Designing a minibinder against a dehydrogenase catalytic domain

The target is a D-isomer specific 2-hydroxyacid dehydrogenase catalytic domain-containing protein from Weeksellaceae.

Target sequence: MKVLLLDKNHPLITEQLSAKGWVLEEDYQSSYDQVLEKIHLYDGMIIRSRIPIDKNFLQYAKNLKFIARVGAGMENIDTTTARALGIALINSPEGKPRCP

Starting binder sequence: SREREREYGRRVERLFDRLLRIAPSGGQRRRLRALRRDFRRAYRRGDMDAFLEAFAAFEFTSPEQRRIQREIGKVALSLEEAFQ

Modelled complex:
């Protein structure tokens, strides 16, 4: 799997995914339009809130199989469109209030 | 254009035919037929919103069904754009 990281995250995430043999590409600076140009090359994304994942974005993500959103909520994602396109939505719990 | 809309409509109908042929149970086939009726209503009204909500909520389980799901989703979004 080829996965695009659009937001800087805890290094443990990249270590865990690389240990699975997934190809990770980090891109913390490209604009919305620059990401649109390449998103078709990726099978997954790991995001926070930097890039709006709206209906238009999702139409360019022709091969995307999942979006992992780190932090609270998914307000920057058009979840209806993503699910209609068969994209798995995963919310990763960095924002958990506490761990017992 | 209306010709493009009709072409997209025919594509979705063919994709639903494929989806129904590979449905794993009679129960799922019945639900898929209901979903196809939702599409036809949306197409007649020129508004895909209700169909896309129902379609997003439907559970497709096999890889083959999910490939067809992605195709239908893409064409439905193109129809929504064409209706504007």
């Amino acid at each position: 799997m080829k996965v695009l990281l659009l937001d800087k995250n805890h290094p443990l995430i990249t270590e865990q995914l690389s240990a699975k043999g997934w190809v990770l590409e980090e891109d913390y600076q490209s604009s919305y339009d620059q990401v649109l140009e390449k998103i078709h090359l990726y099978d997954g994304m790991i995001i926070r809130s930097r890039i709006p994942i709206d209906k238009n974005f999702l139409q360019y993500a022709k091969n995307l199989k999942f979006i992992a959103r780190v932090g609270a909520g998914m307000e920057n994602i058009d979840t209806t469109t993503a699910r209609a396109l068969g994209i798995a939505l995963i919310n990763s719990p960095e924002g958990k209030p506490r761990c017992p | 254009s209306r010709e493009r809309e009709r072409e997209y409509g025919r594509r979705v109908e063919r994709l639903f035919d494929r989806l129904l042929r590979i449905a794993p149970s009679g129960g799922q086939r019945r639900r898929l037929r209901a979903l196809r009726r939702d599409f036809r209503r949306a197409y007649r009204r020129g508004d895909m919103d209700a169909f896309l909500e129902a379609f997003a909520a439907f559970e497709f389980t096999s890889p083959e069904q999910r490939r067809i799901q992605r195709e239908i989703g893409k064409v439905a979004l193109s129809l929504e754009e064409a209706f504007q």

All structures here are modeled, and every statement about binding is a prediction drawn from those models rather than a measurement.

1. We begin with A56I/G73M/K74Y. Binder Ala56, in helix 3, packs against target Thr80, Arg83 and Ala84. In binder helix 4, Gly73 grazes target Ala84 and Leu85, while Lys74 hydrogen-bonds to the target's Lys62 backbone. Basically, these substitutions push predicted binding sharply downward. No reliable pose emerges. Enlarging two small residues may crowd the interface, but no substitution can be singled out.

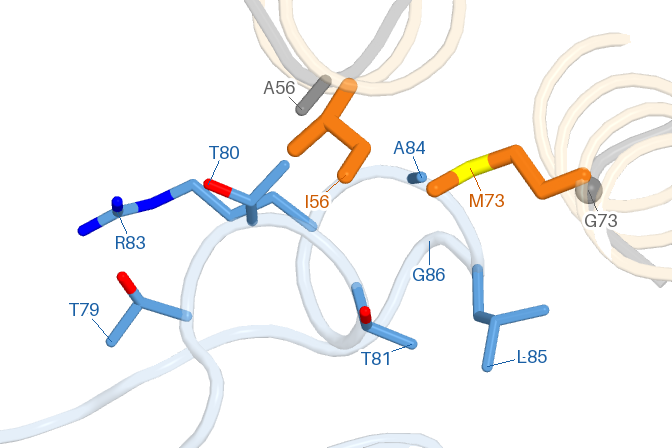
A56I and G73M overlaid on the parent pose near target Thr80, Ala84 and Leu85, with old side chains gray, new ones orange and target residues blue. In every panel, a dashed line is a polar contact in that particular model; a bond that most other predictions lack is treated as absent in the text.

2. A56W changes only the alanine facing target Thr80, Arg83 and Ala84. The variant is predicted to be strongly affinity-lowering. Its placement is uncertain, plausibly because an indole ring cannot fit where a methyl group meets the target helix.

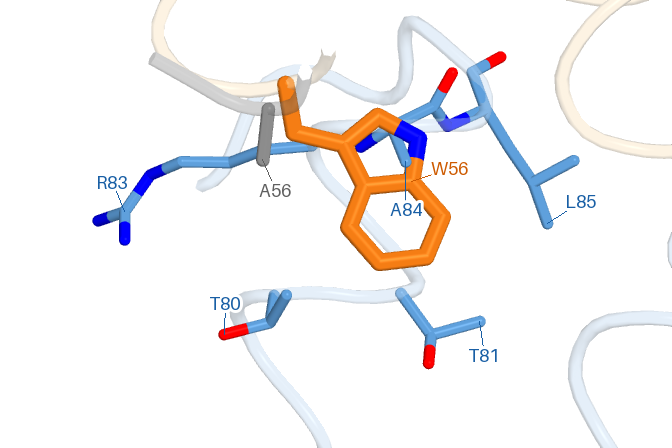
A56W overlaid on the parent pose beside target Thr80, Arg83 and Ala84.

3. E53L/A56Y/R70I replaces that alanine along with binder Glu53, which packs against and hydrogen-bonds to target Thr80, and binder Arg70, which brushes target Leu85 and Gly86. As a variant of the parent sequence, it is a weaker predicted binder. No dependable pose remains. Leucine cannot make glutamate's hydrogen bond and tyrosine may be too bulky, though their effects are not separated.

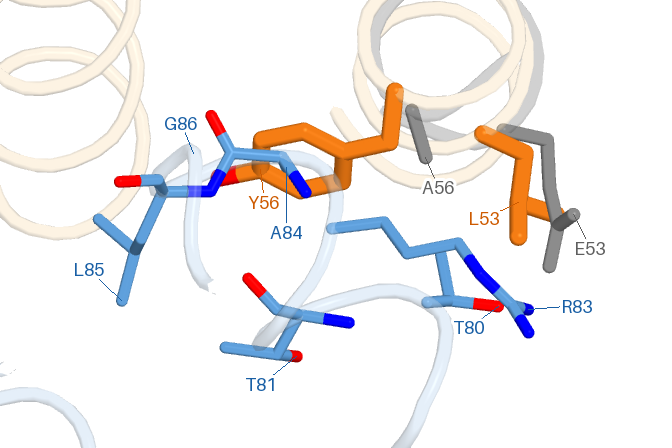
A56Y and E53L overlaid on the parent pose near target Thr80, Arg83 and Ala84.

4. E53S/Q69W/E81Q alters the binder's Glu53 contact with target Thr80, its Gln69 hydrogen bond to the target's Arg83 backbone, and its marginal Glu81 contact with target Gln59. The variant is expected to bind far worse than the parent sequence. The model cannot place it confidently. Serine may be too short, or tryptophan too large, to preserve the polar contacts.

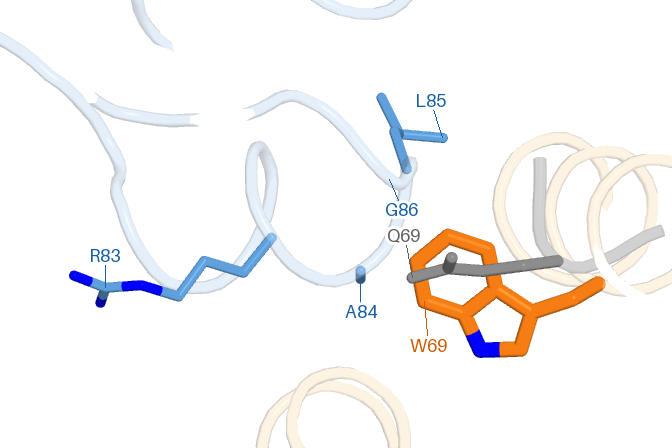
Q69W with target Arg83, Ala84, Leu85 and Gly86.

5. F55Y/A56K/G73Q changes binder Phe55, Ala56 and Gly73, all of which lie against or near target Ala84. Basically, the combination drives modeled binding steeply downward. The binding geometry is unresolved. Crowding is again plausible, and lysine would bring positive charge near target Arg83.

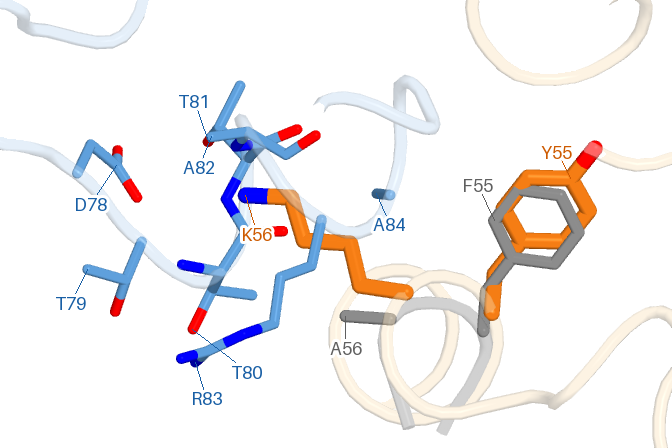
A56K and F55Y overlaid on the parent pose near target Thr80, Arg83 and Ala84.

6. K74H replaces the binder lysine that hydrogen-bonds to the target's Lys62 backbone. This variant is predicted to be strongly affinity-enhancing and becomes the parent sequence. His74 packs against target Gln59, Lys62 and Leu85, and hydrogen-bonds to Gln59, including through its own backbone. Binder Ser78 also gains a hydrogen bond to Gln59, and binder Gln69 gains one to the target's Ala84 backbone. A compact polar ring probably suits this site because it can both pack and hydrogen-bond, with less positive charge beside Lys62.

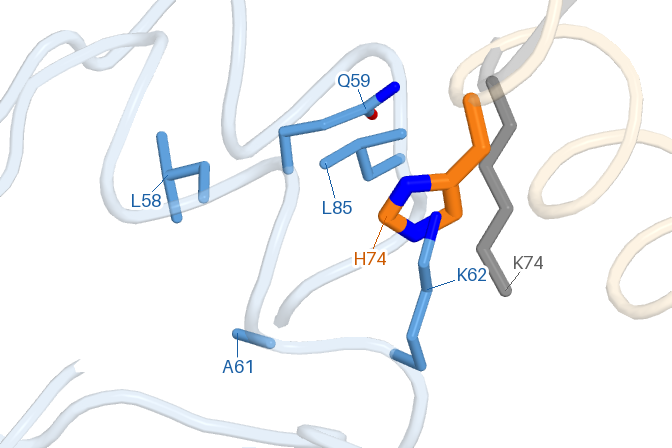
K74H with target Gln59, Lys62 and Leu85.

7. G46R changes a binder loop residue with no steady target contact. As a variant of the parent sequence, it is predicted to bind about equally well. Arg46 makes no lasting contact either, which likely explains the tolerance. The substitution is not kept.

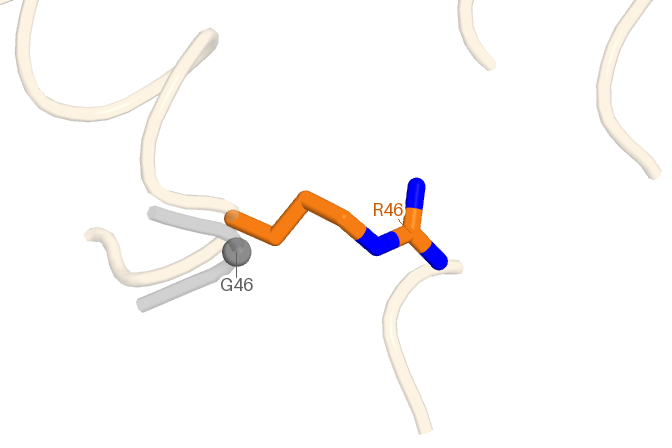
G46R, with no target residue close enough to be drawn.

8. L77T replaces the helix 4 leucine that packs against target Lys55, Gln59, Thr81 and Leu85. In the model, the variant is a much worse binder than the parent sequence. Thr77 still touches Lys55 and Gln59 but no longer reaches Thr81 or Leu85. Leucine's longer nonpolar side chain appears necessary to span the two target helices.

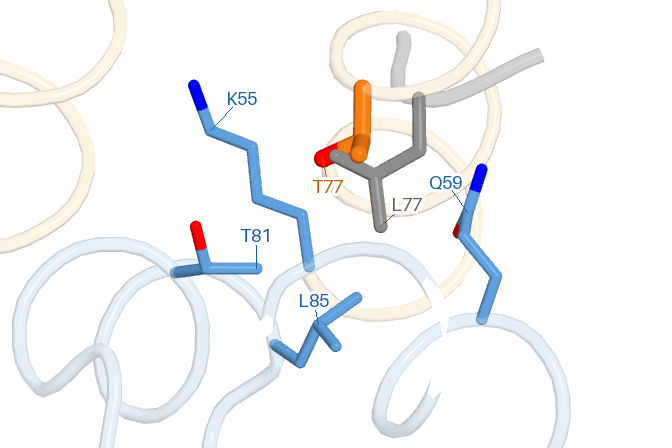
L77T with target Lys55, Gln59, Thr81 and Leu85.

9. A56M puts a flexible side chain in place of the alanine against target Thr80, Arg83 and Ala84. Basically, it pushes predicted binding far downward. No trustworthy pose is found, suggesting that flexibility does not compensate for extra volume here.

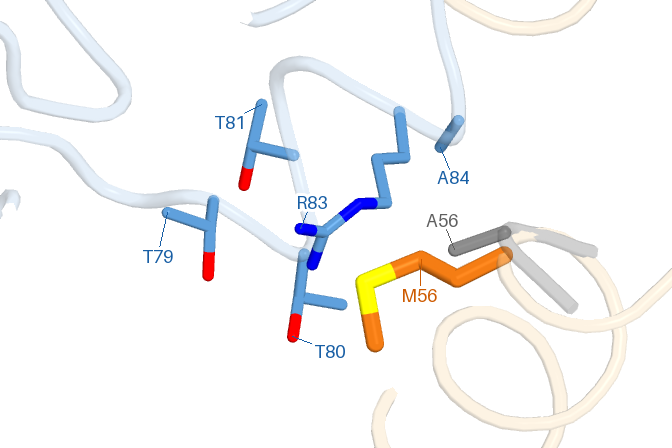
A56M overlaid on the parent pose beside target Thr80, Arg83 and Ala84.

10. R29A/F55Q/R70K changes binder Arg29, which has no steady contact from helix 2; Phe55, which packs on target Ala84; and Arg70, which now hydrogen-bonds to the target's Leu64 backbone. The variant is predicted to be affinity-enhancing, and all three substitutions enter the parent sequence. Gln55 keeps the packing and adds a hydrogen bond to the Ala84 backbone. Lys70 bonds to the backbones of target Leu64 and Leu85 and packs on Leu85. Binder Leu52 now packs on Ala84, while Ala29 makes no steady contact. Donating hydrogen bonds to exposed backbone carbonyls may explain the gain, although no substitution is tested alone.

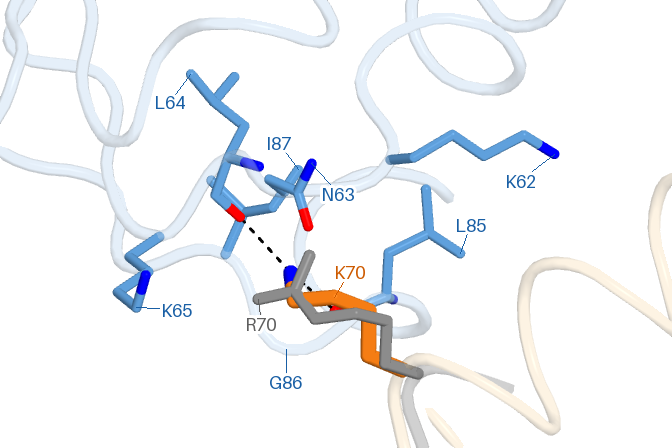
R70K with target Leu64, Leu85 and Gly86.

11. L52Y/Q55F/H74F changes binder Leu52 and Gln55, both against target Ala84, and binder His74, the partner of target Gln59. As a variant of the parent sequence, it is a far weaker predicted binder. Tyr52 only skims the target, and Phe55 packs on Ala84 without a hydrogen bond. Phe74 packs against target Gln59, Ala61, Lys62 and Leu85 but loses the bonds to Gln59. Aromatic packing seems a poor exchange for these polar contacts.

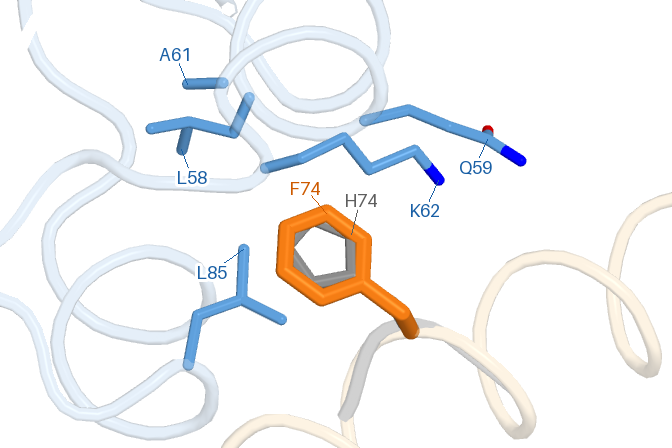
H74F with target Gln59, Ala61, Lys62 and Leu85.

12. A56H/L77Y/E81Q changes binder Ala56, against the target's Thr80 helix; Leu77, which spans both target helices; and Glu81, at the edge of target Gln59. The variant is expected to bind much worse than the parent sequence. Its pose is unreliable. Either new ring could overfill a close-packed site.

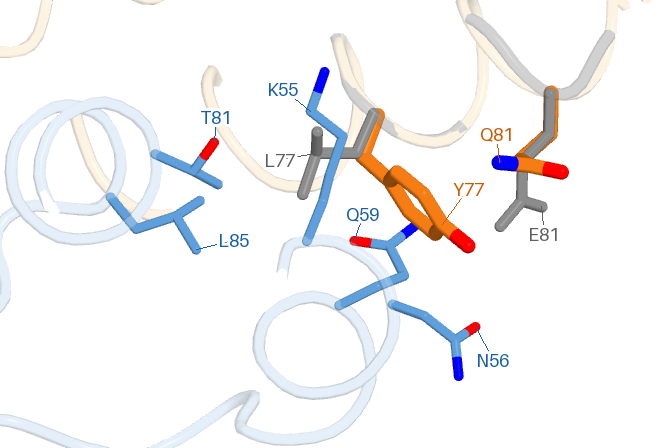
L77Y and E81Q overlaid on the parent pose near target Lys55, Gln59, Thr81 and Leu85.

13. A56Q offers a neutral polar side chain where alanine touches target Thr80, Arg83 and Ala84. Basically, it sends computed binding sharply downward. Gln56 retains Arg83 and Ala84, but both it and binder Glu53 lose their packing on Thr80. The longer side chain probably holds the helices apart.

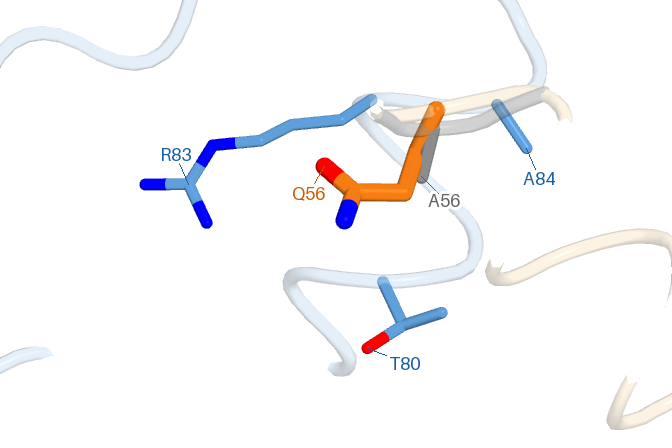
A56Q with target Thr80, Arg83 and Ala84.

14. A50S changes a helix 3 residue that has no lasting target contact. The variant is predicted to be roughly affinity-preserving and is not adopted. Ser50 also stays clear of the target, so its hydroxyl apparently adds nothing to the interface.

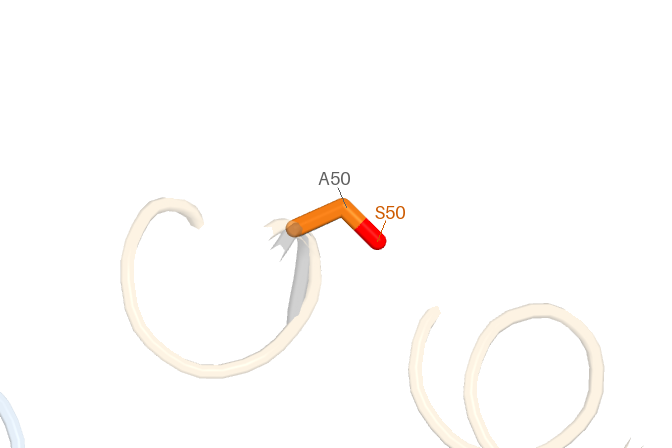
A50S, with no target residue near enough to be drawn.

15. K70F replaces the binder lysine that packs on target Leu85 and bonds to the Leu64 and Leu85 backbones. As a variant of the parent sequence, it is a much weaker modeled binder. Phe70 packs on target Lys62 and Leu85 but cannot donate those hydrogen bonds. Binder Gln69 gains packing on Leu85, yet binder His74 and Ser78 lose their bonds to target Gln59, suggesting that the ring shifts helix 4.

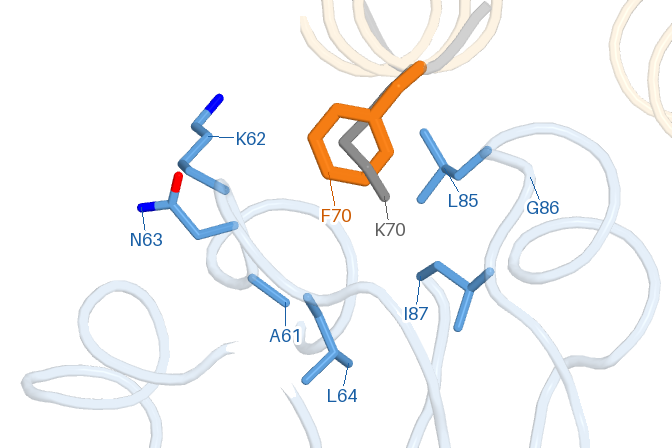
K70F with target Lys62, Leu64 and Leu85.

16. Q55K/E59D/S78A changes binder Gln55, which packs on and bonds to target Ala84; Glu59, a loop residue without steady contact; and Ser78, bonded to target Gln59. The variant is predicted to bind far worse than the parent sequence. Binder Lys55 keeps the backbone bond but loses the packing, Asp59 stays out of contact, and Ala78 loses the hydrogen bond. Binder Ala56 also leaves target Thr80, and binder Gln69 loses its backbone partners. The interface seems to loosen broadly, without an identifiable single cause.

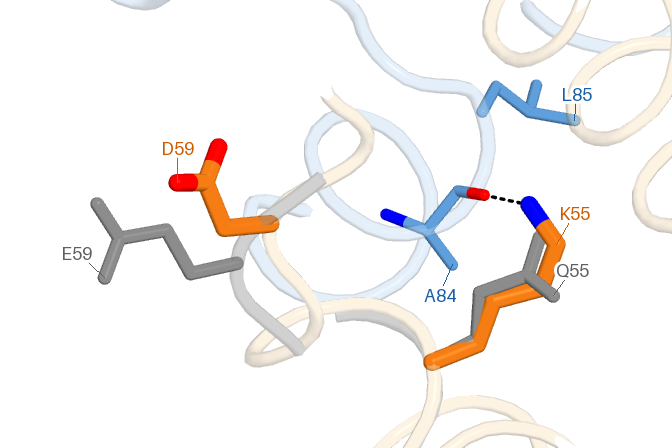
Q55K and E59D with target Ala84 and Leu85.

The best design is variant 10, which carries R29A/F55Q/R70K/K74H. It has a confidently modeled interface and is predicted to bind far better than the starting binder.

Final binder sequence: SREREREYGRRVERLFDRLLRIAPSGGQARRLRALRRDFRRAYRRGDMDAFLEAQAAFEFTSPEQRRIQKEIGHVALSLEEAFQ

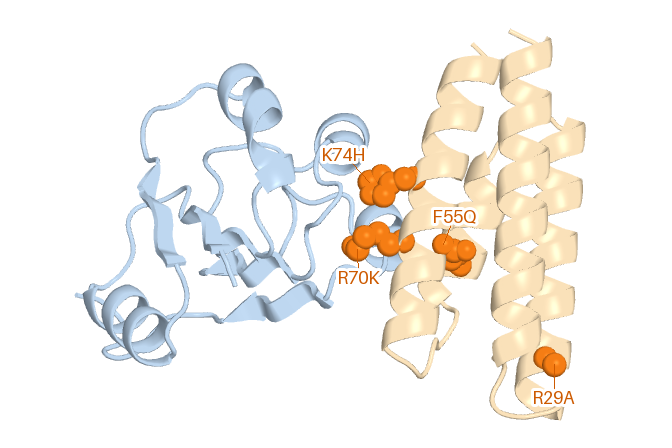
The final complex, with the target pale blue, the binder pale orange and side chains that differ from the start as orange spheres.

The predictions favor close packing bordered by hydrogen bonds. Binder position 56 should stay alanine, since every larger residue tried, alone or in combination, lowers predicted binding. Position 77 favors leucine, which reaches target Thr81 and Leu85. Position 74 favors histidine, which joins Ser78 in bonding to target Gln59. Binder Gln55, Gln69 and Lys70 supply donors for the target backbone at Leu64 and from Arg83 to Leu85, though the evidence for the glutamines comes from combined substitutions.

In the final model, binder Leu52 and Glu53 add packing, and binder Asp49 and Glu80 form salt bridges with target Lys55, whose importance is untested. The substitutions tried at binder positions 46 and 50 make little difference. The predictions argue against adding bulk at 56, shortening 77, or trading hydrogen-bonding side chains for phenylalanine, most clearly at 70.